# Reading a nanobody interface on an MmcQ/YjbR family protein, one change at a time

Target, an MmcQ/YjbR family DNA-binding protein from the Terrabacteria group: MGADTAAADVPALLERVRAECLALPEATERLSHGSPSFFVRKMFLTWVDDHHGDGNTGFWCAAPPGAQTALLAEDPERFFHPPYVGGRGWLGVRLVLASGRAPDWDEITELIEDAYRTVAPAKLVRALDER

Starting binder, a nanobody (VHH): EVQLVESGGGLVQPGGSLRLSCAASGGKFRARWMGWFRQAPGKEREFVAAIWPSRGATAYADSVKGRFTISADNSKNTAYLQMNSLKPEDTAVYYCAKHVTEPGSDWGQGTLVTVSS

The predicted pose of the binder on its target:
């Protein structure tokens, strides 16, 4: 079973992203334009799989100011400027890379939490900080 | 709760330099992202610079590139903004943050930088 290295193990990637998003305080999931999307009142992450034929499998997520610019410069294979929301500083994240490099889940967990912190009400961010 | 406190502002002539500090209060802390913002009278708060200490990555607003440098010293739980070649347009209250939340962001008092002849 080579599921972790197969190009087509997309359901496992989504399940892991879903689990991490839903572990955050009051996070909820619903479809947005047919894609699993995660909210704390407002959307902080939406799953993407070959959006308009772009070949990307991963997600778009909110990001703190400057993060999009910094991460694209550091690793343009993993990160991109997503359509529509990219002008607001959102970050595109690829989970299936042409190089075959595996996802960096420690980094992805940090990005998901940063996305949540960018959107969530201050009370919930403080609650997360005090856990 | 760890809070960030800004310091190092002051009055300086154009062409001068200042170094701002952003120190954690209430304990040790390691940020995965830290940012500096500023707000001039009558204007919206704007992004200045950010650092991601674990990656060493930085980003700057176009208006400050080449003049300002952000850095972090994890041993002191402190981030710095070195501001060189200051211009009157840099006059603002400067704020630091470890995250920015919508709505009701908990900004501190900031530190005033005045660049004037």
């Amino acid at each position: 079973m080579g599921a972790d290295t197969a190009a087509a193990d997309v359901p496992a990637l989504l399940e892991r992203v879903r689990a991490e998003c839903l572990a955050l305080p009051e996070a909820t999931e619903r479809l947005s334009h047919g894609s699993p999307s995660f909210f704390v009142r407002k959307m902080f992450l939406t799953w993407v799989d070959d959006h308009h034929g772009d070949g990307n499998t991963g997600f778009w997520c909110a990001a703190p100011p400057g993060a999009q610019t910094a991460l694209l410069a550091e690793d343009p294979e993993r990160f991109f400027h997503p359509p529509y929301v990219g002008g607001r500083g959102w970050l595109g994240v690829r989970l299936v890379l042409a190089s075959g490099r595996a996802p960096d889940w420690d980094e992805i967990t940090e990005l998901i939490e940063d996305a949540y912190r960018t959107v969530a009400p201050a009370k919930l961010v403080r609650a997360l900080d005090e856990r | 709760e760890v809070q960030l406190v800004e310091s190092g502002g002051g009055l300086v002539q154009p062409g001068g330099s200042l170094r701002l500090s952003c120190a954690a209060s209430g304990g040790k802390f390691r940020a995965r992202w830290m940012g500096w913002f500023r707000q001039a009278p009558g204007k919206e708060r704007e992004f200045v610079a950010a650092i991601w200490p674990s990656r060493g990555a930085t980003a700057y607003a176009d208006s400050v590139k080449g003049r300002f440098t952000i850095s972090a010293d994890n041993s002191k739980n402190t981030a710095y903004l070195q501001m060189n070649s200051l211009k009157p347009e840099d006059t603002a209250v400067y704020y630091c943050a470890k995250h920015v939340t919508e709505p009701g962001s908990d900004w501190g008092q900031g530190t005033l930088v005045t660049v004037s002849s």

Numbering runs sequentially along each chain as shown, so the nanobody numbers are not from an antibody scheme. No laboratory measurements went into this: the structures and the binding effects alike are computational predictions.

## The site and the starting contacts

The target surface combined three kinds of chemistry. One was a low-polarity patch around P64, P65, G66, A67, A70 and L71. Next to it lay many acidic residues, including E74, D75, D104, D106, E107, E110, E113 and D114. Basic residues such as K42, R117 and R126 sat further around the site.

In the starting model, binder W33 (CDR1) and framework F37 and F47 covered the proline patch. Binder R32 (CDR1) and R55 (CDR2) paired with target acids, and W52 (CDR2) rested on target L71 and L111. In CDR3, binder K98 paired with target D129, while E102 paired with target K42. This design was the first incumbent, and each variant below was compared with the incumbent of its moment.

## CDR2 and CDR3: positions 59, 98 and 104

The first variant carried A59P, in CDR2. It was predicted to bind far worse, so the incumbent stayed. Binder A59 had sat against target G66 and T69. The model gave no trustworthy placement for P59, so its contacts are unknown. Proline restricts the backbone, which may have suited this closely packed spot poorly.

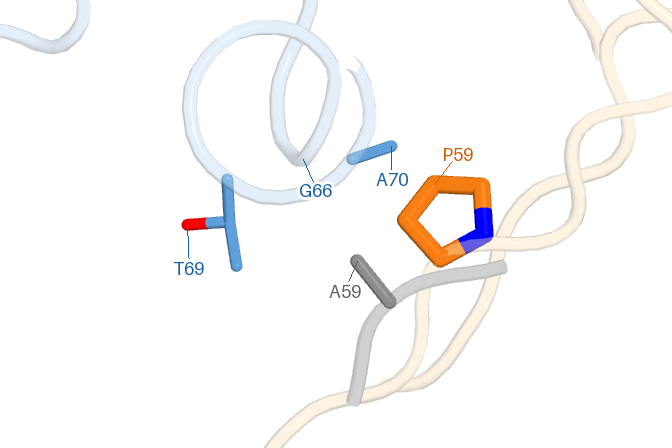
Close-up of A59P, with the old side chain in gray, the new one in orange and target residues G66, T69 and A70 in blue. Here and below, any dashes link polar atoms that lie close in one sampled model; a bond that most other predictions lack is treated as absent in the text.

The next variant paired K98R with G104W, both in CDR3. Computed binding went down sharply, and the incumbent was kept. Binder K98 had formed a salt bridge with target D129, and G104 had only grazed target A122. Neither new side chain could be placed reliably. Arginine keeps lysine's positive charge, so the bulk of tryptophan is one possible culprit, but the pair does not show which change did the damage.

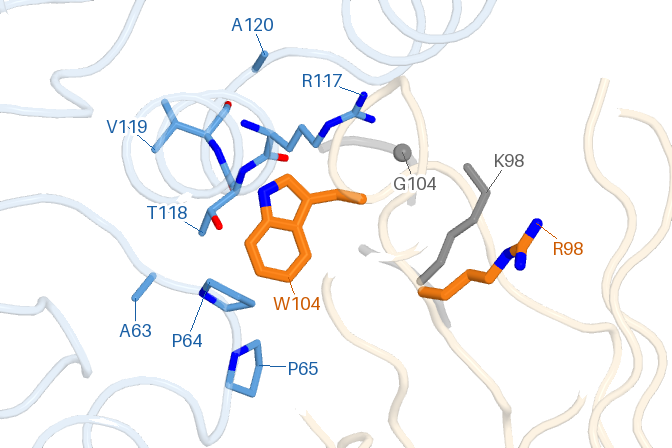
Close-up of K98R and G104W, the variant laid onto the earlier design's pose, with target residues A63, P64, P65, R117, T118, V119 and A120.

G104F then tested position 104 alone. It was predicted to be harmless, ranking about level with the incumbent, which was not replaced. The phenylalanine found no lasting contact on the target. An aromatic ring seems to have been tolerated here without earning anything.

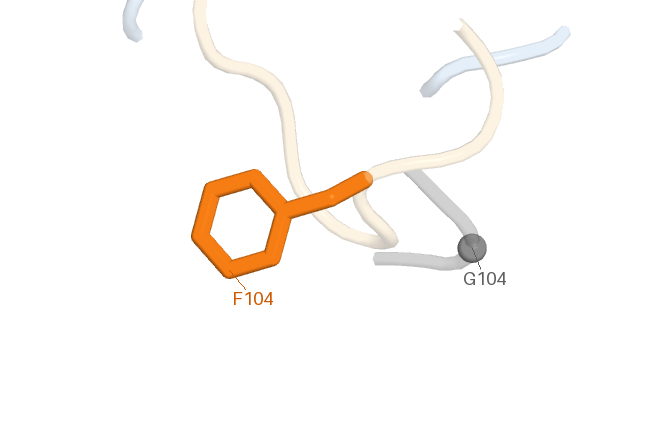
Close-up of G104F, the old binder laid onto the new pose, with no target residue close enough to be drawn.

## CDR1: positions 32 and 33

R32E reversed a charge in CDR1. The variant came out behind in the prediction, and the incumbent remained. Binder R32 had formed salt bridges with target E113 and D114 and lain against E110, despite having the like-charged R117 nearby. The pose of E32 was not reliable, but a negative side chain facing those acids would be expected to meet repulsion.

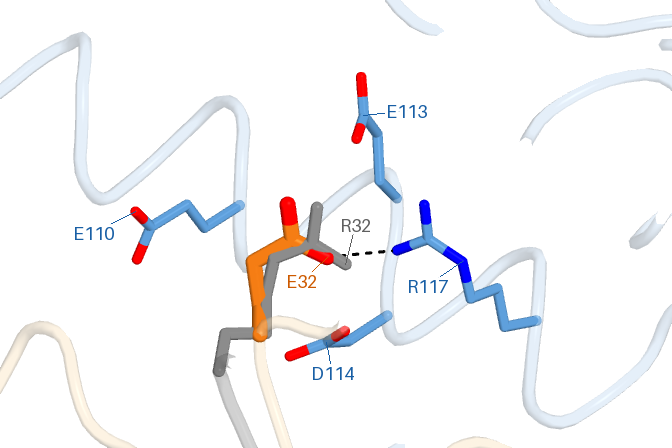
Close-up of R32E, with target residues E110, E113, D114 and R117.

W33F, one position along, was predicted to be strongly harmful, and it was not carried forward. Binder W33 had covered target P64 and P65, and its side chain had hydrogen-bonded to the backbone of P65. Phenylalanine is smaller and cannot make that hydrogen bond, which is a plausible reason for the loss, although the new contacts could not be modelled dependably.

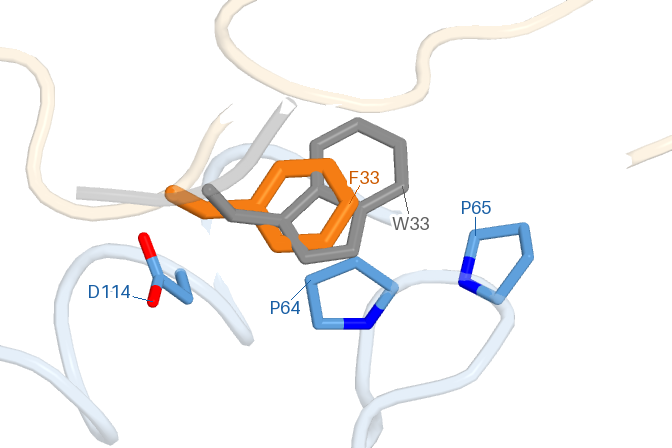
Close-up of W33F, with target residues P64, P65 and D114.

## CDR2: positions 59 and 54

A59T returned to the alanine beside target G66 and T69. Binding was predicted to be far worse, leaving the incumbent in place. The threonine had no dependable pose. It is both larger and more polar than alanine, and either property could have been unwelcome in a tight, mostly nonpolar contact.

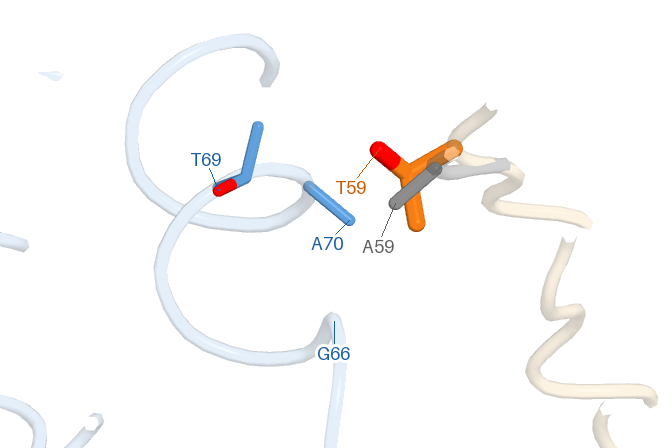
Close-up of A59T, with target residues G66, T69 and A70.

S54R changed a nearby CDR2 residue. It was predicted to be helpful, and this variant became the new incumbent. Binder S54 had made no lasting contact with the target. R54 formed salt bridges with target D104 and E110 and lay against D106, E107 and E110. Binder R55 also gained a salt bridge with target D75 but gave up its packing on L71, and R32 lost its salt bridge with E113. A long, positive side chain among acids is the likeliest reason for the gain.

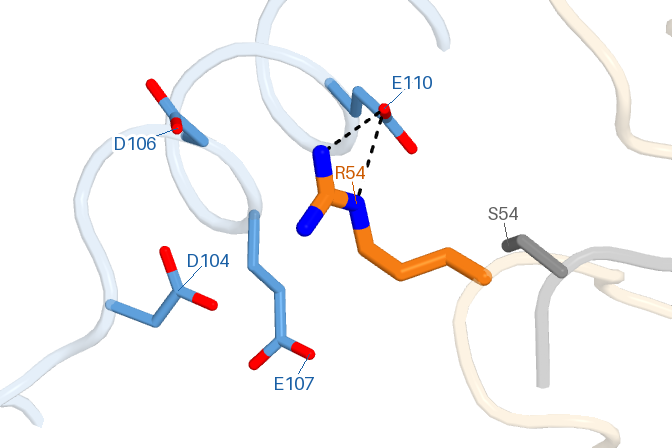
Close-up of S54R, with target residues D104, D106, E107 and E110.

R54N started from that new incumbent. Its computed binding went down by a large margin, so R54 was retained. Asparagine is polar but shorter and uncharged, and it made no steady target contact. Binder R55 lost its salt bridge with D75. R32 regained its pairing with E113 and D114, but this evidently did not compensate in the prediction.

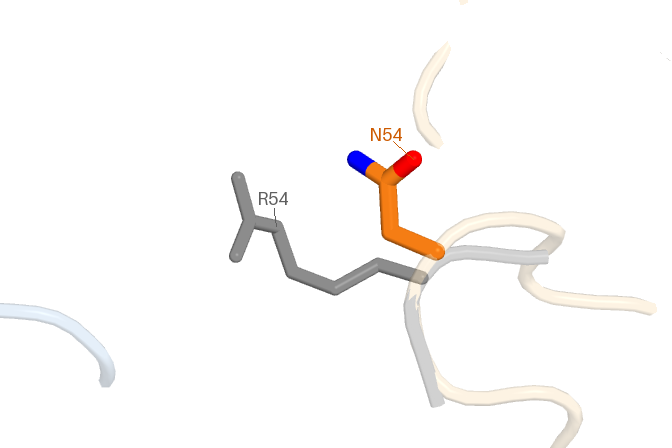
Close-up of R54N, the old binder laid onto the new pose, with no target residue close enough to be drawn.

## CDR3: position 103

P103N, in CDR3, came out ahead in the prediction and became the incumbent. Binder P103 had made no steady contact. The side chain of N103 hydrogen-bonded to the backbone of target V119 and A120, and it also rested on P121. Its neighbor E102 gained a salt bridge with target K42 and a backbone-to-backbone hydrogen bond with T118. Replacing a nonpolar side chain with one that can hydrogen-bond probably helped.

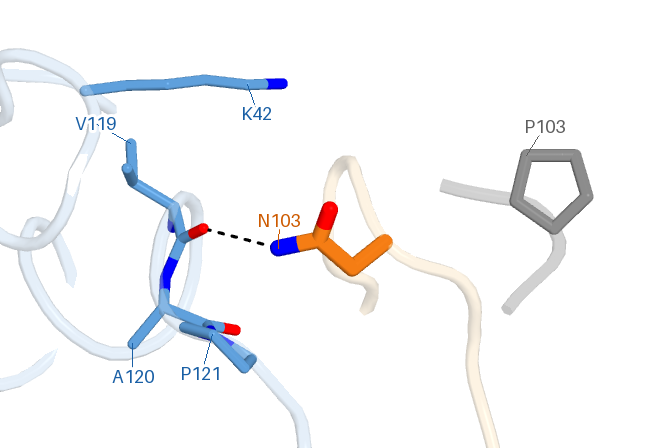
Close-up of P103N, the old binder laid onto the new pose, with target residues K42, V119, A120 and P121.

## CDR2 and CDR1: positions 54, 59, 30 and 33

R54K and A59V were made together. This variant was predicted to bind worse, and the incumbent held. K54 kept the salt bridge with target D104 and the contact with E107, but lost those with D106 and E110. V59 touched the same residues as A59 had: G66, T69 and A70. Lysine's narrower set of acidic contacts may explain the drop, but valine's extra bulk cannot be cleared.

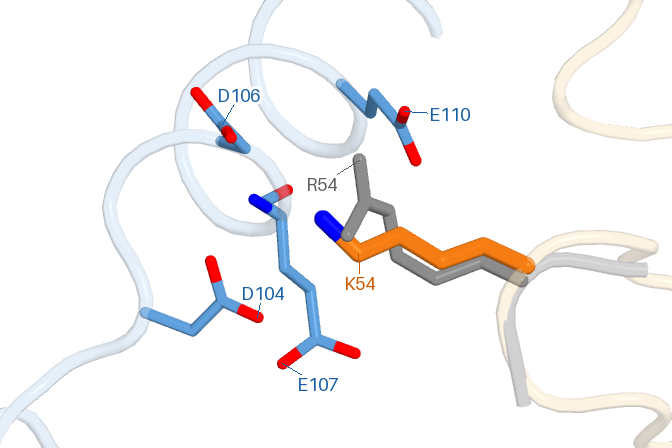
Close-up of R54K, with target residues D104, D106, E107 and E110.

R30E and W33Y were another pair, both in CDR1. Together they were predicted to be very harmful, and neither was adopted. Binder R30 had lain against target D129 and hydrogen-bonded to the backbone of R131; E30 made no steady contact. By this stage W33 was resting on target P64, A67, A70, L71 and D114. Y33 instead covered P64 and P65 and hydrogen-bonded to the backbone of P65. A hydrogen bond there was therefore not enough to rescue the pair. Tyrosine's smaller ring and the reversed charge at position 30 are both reasonable suspects.

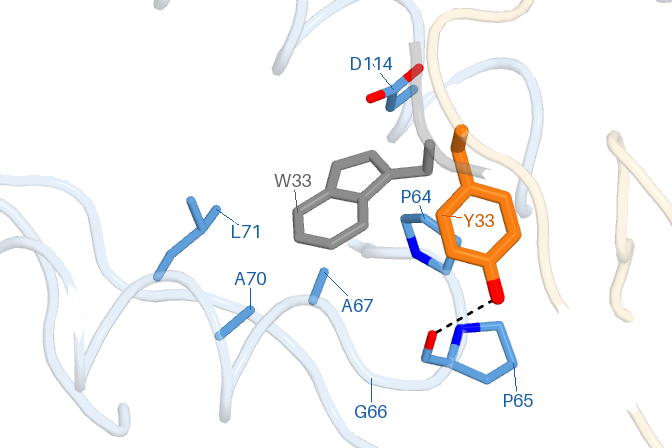
Close-up of W33Y, with target residues P64, P65, G66, A67, A70, L71 and D114.

## CDR3 and CDR2: positions 100, 101, 102, 54 and 52

V100L made a small nonpolar side chain in CDR3 slightly larger. It was predicted to be harmful, and V100 was kept. L100 touched both target P64 and P65, where V100 had reached only P65. However, binder E102 lost its backbone hydrogen bond with T118. The extra size may have disturbed the loop, so more nonpolar contact did not mean better predicted binding.

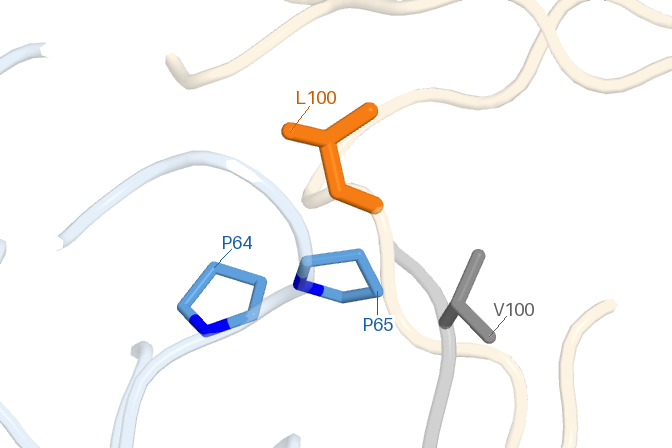
Close-up of V100L, with target residues P64 and P65.

R54F came together with T101V. The prediction put this variant far behind, and the incumbent was unchanged. F54 still lay against target D104, D106 and E107, but an uncharged ring cannot form the salt bridges that R54 had made with D104 and E110. V101 also lost the contact T101 had made with target T118. Losing the charge at 54 is a likely contributor, though the share due to T101V is unknown.

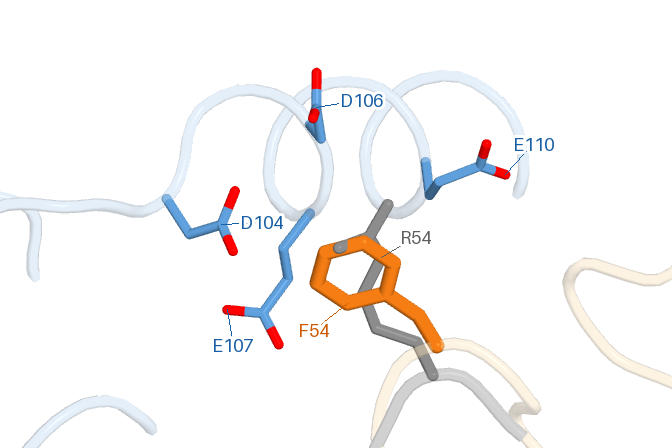
Close-up of R54F, with target residues D104, D106, E107 and E110.

R54D put an acid at position 54. Computed binding fell heavily, and the change was dropped. D54 made no steady contact, and the whole pose shifted, with W33 moving from target A67, A70 and L71 toward P65. Repulsion between like charges is the simplest explanation.

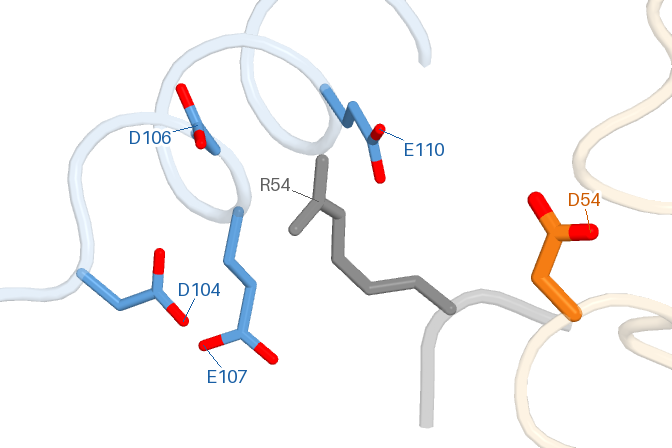
Close-up of R54D, with target residues D104, D106, E107 and E110.

W52V and E102I, in CDR2 and CDR3, were combined. The variant was predicted to bind better and became the incumbent. W52 had contacted target L71, E107, E110 and L111 and hydrogen-bonded to E110; V52 kept only L71. E102 had paired with K42, whereas I102 merely rested on it. Meanwhile W33 settled on P65 with a hydrogen bond to its backbone, and A50 touched G66. These contacts do not clearly explain the gain, and the two changes were never separated.

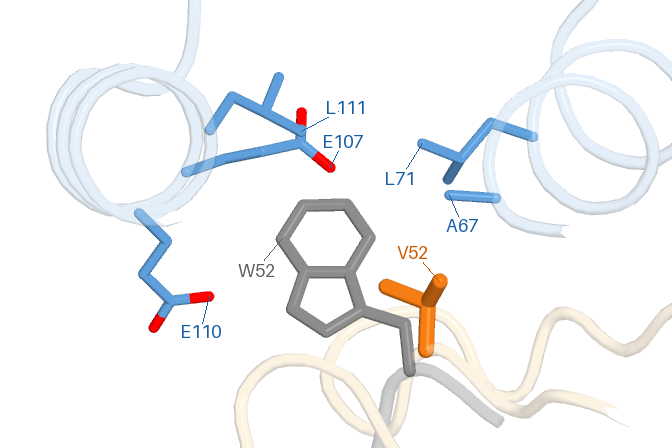
Close-up of W52V, with target residues A67, L71, E107, E110 and L111.

## The whole complex

That last variant was the overall best, predicted to bind far better than the starting design. It carried S54R, P103N, W52V and E102I: EVQLVESGGGLVQPGGSLRLSCAASGGKFRARWMGWFRQAPGKEREFVAAIVPRRGATAYADSVKGRFTISADNSKNTAYLQMNSLKPEDTAVYYCAKHVTINGSDWGQGTLVTVSS

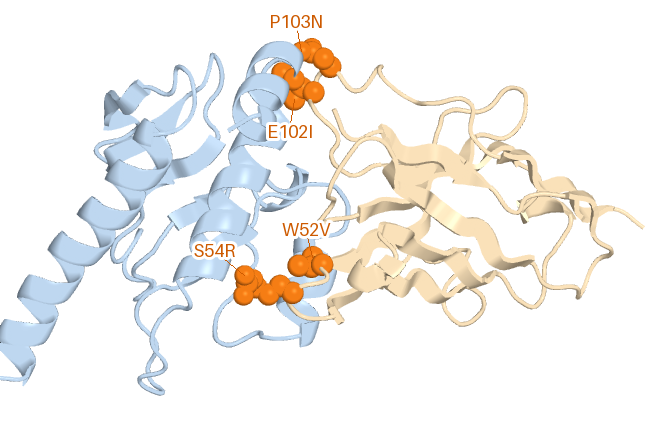
The whole final complex, with the target in pale blue, the binder in pale orange and the side chains that differ from the start as orange spheres.

## What this target wants from a binder

The predictions favor positive charge facing the acidic surface. Position 54 is the clearest case: arginine spanned target D104 and E110, while asparagine and aspartate were each far worse on their own. Lysine and phenylalanine also fell short, though each came with a second change. R32 should stay positive too, and R55, never varied, paired with E74, D75 and E107 in the final model.

On the proline patch, the predictions favor tryptophan at 33. Phenylalanine alone was far worse, and tyrosine failed alongside R30E. Position 59 favors small alanine: proline and threonine were both strongly harmful, and valine was tested only with R54K. Valine is preferred over leucine at 100.

Other lessons are looser. Asparagine at 103 was predicted to help, yet its contacts were not among those in the final model, so its hydrogen bonds may not be the full reason. Position 104 tolerated phenylalanine without benefit. V52 and I102 are supported only as a pair. What to avoid is clearer: acidic side chains facing the target's acids, and extra bulk where the binder already fits closely.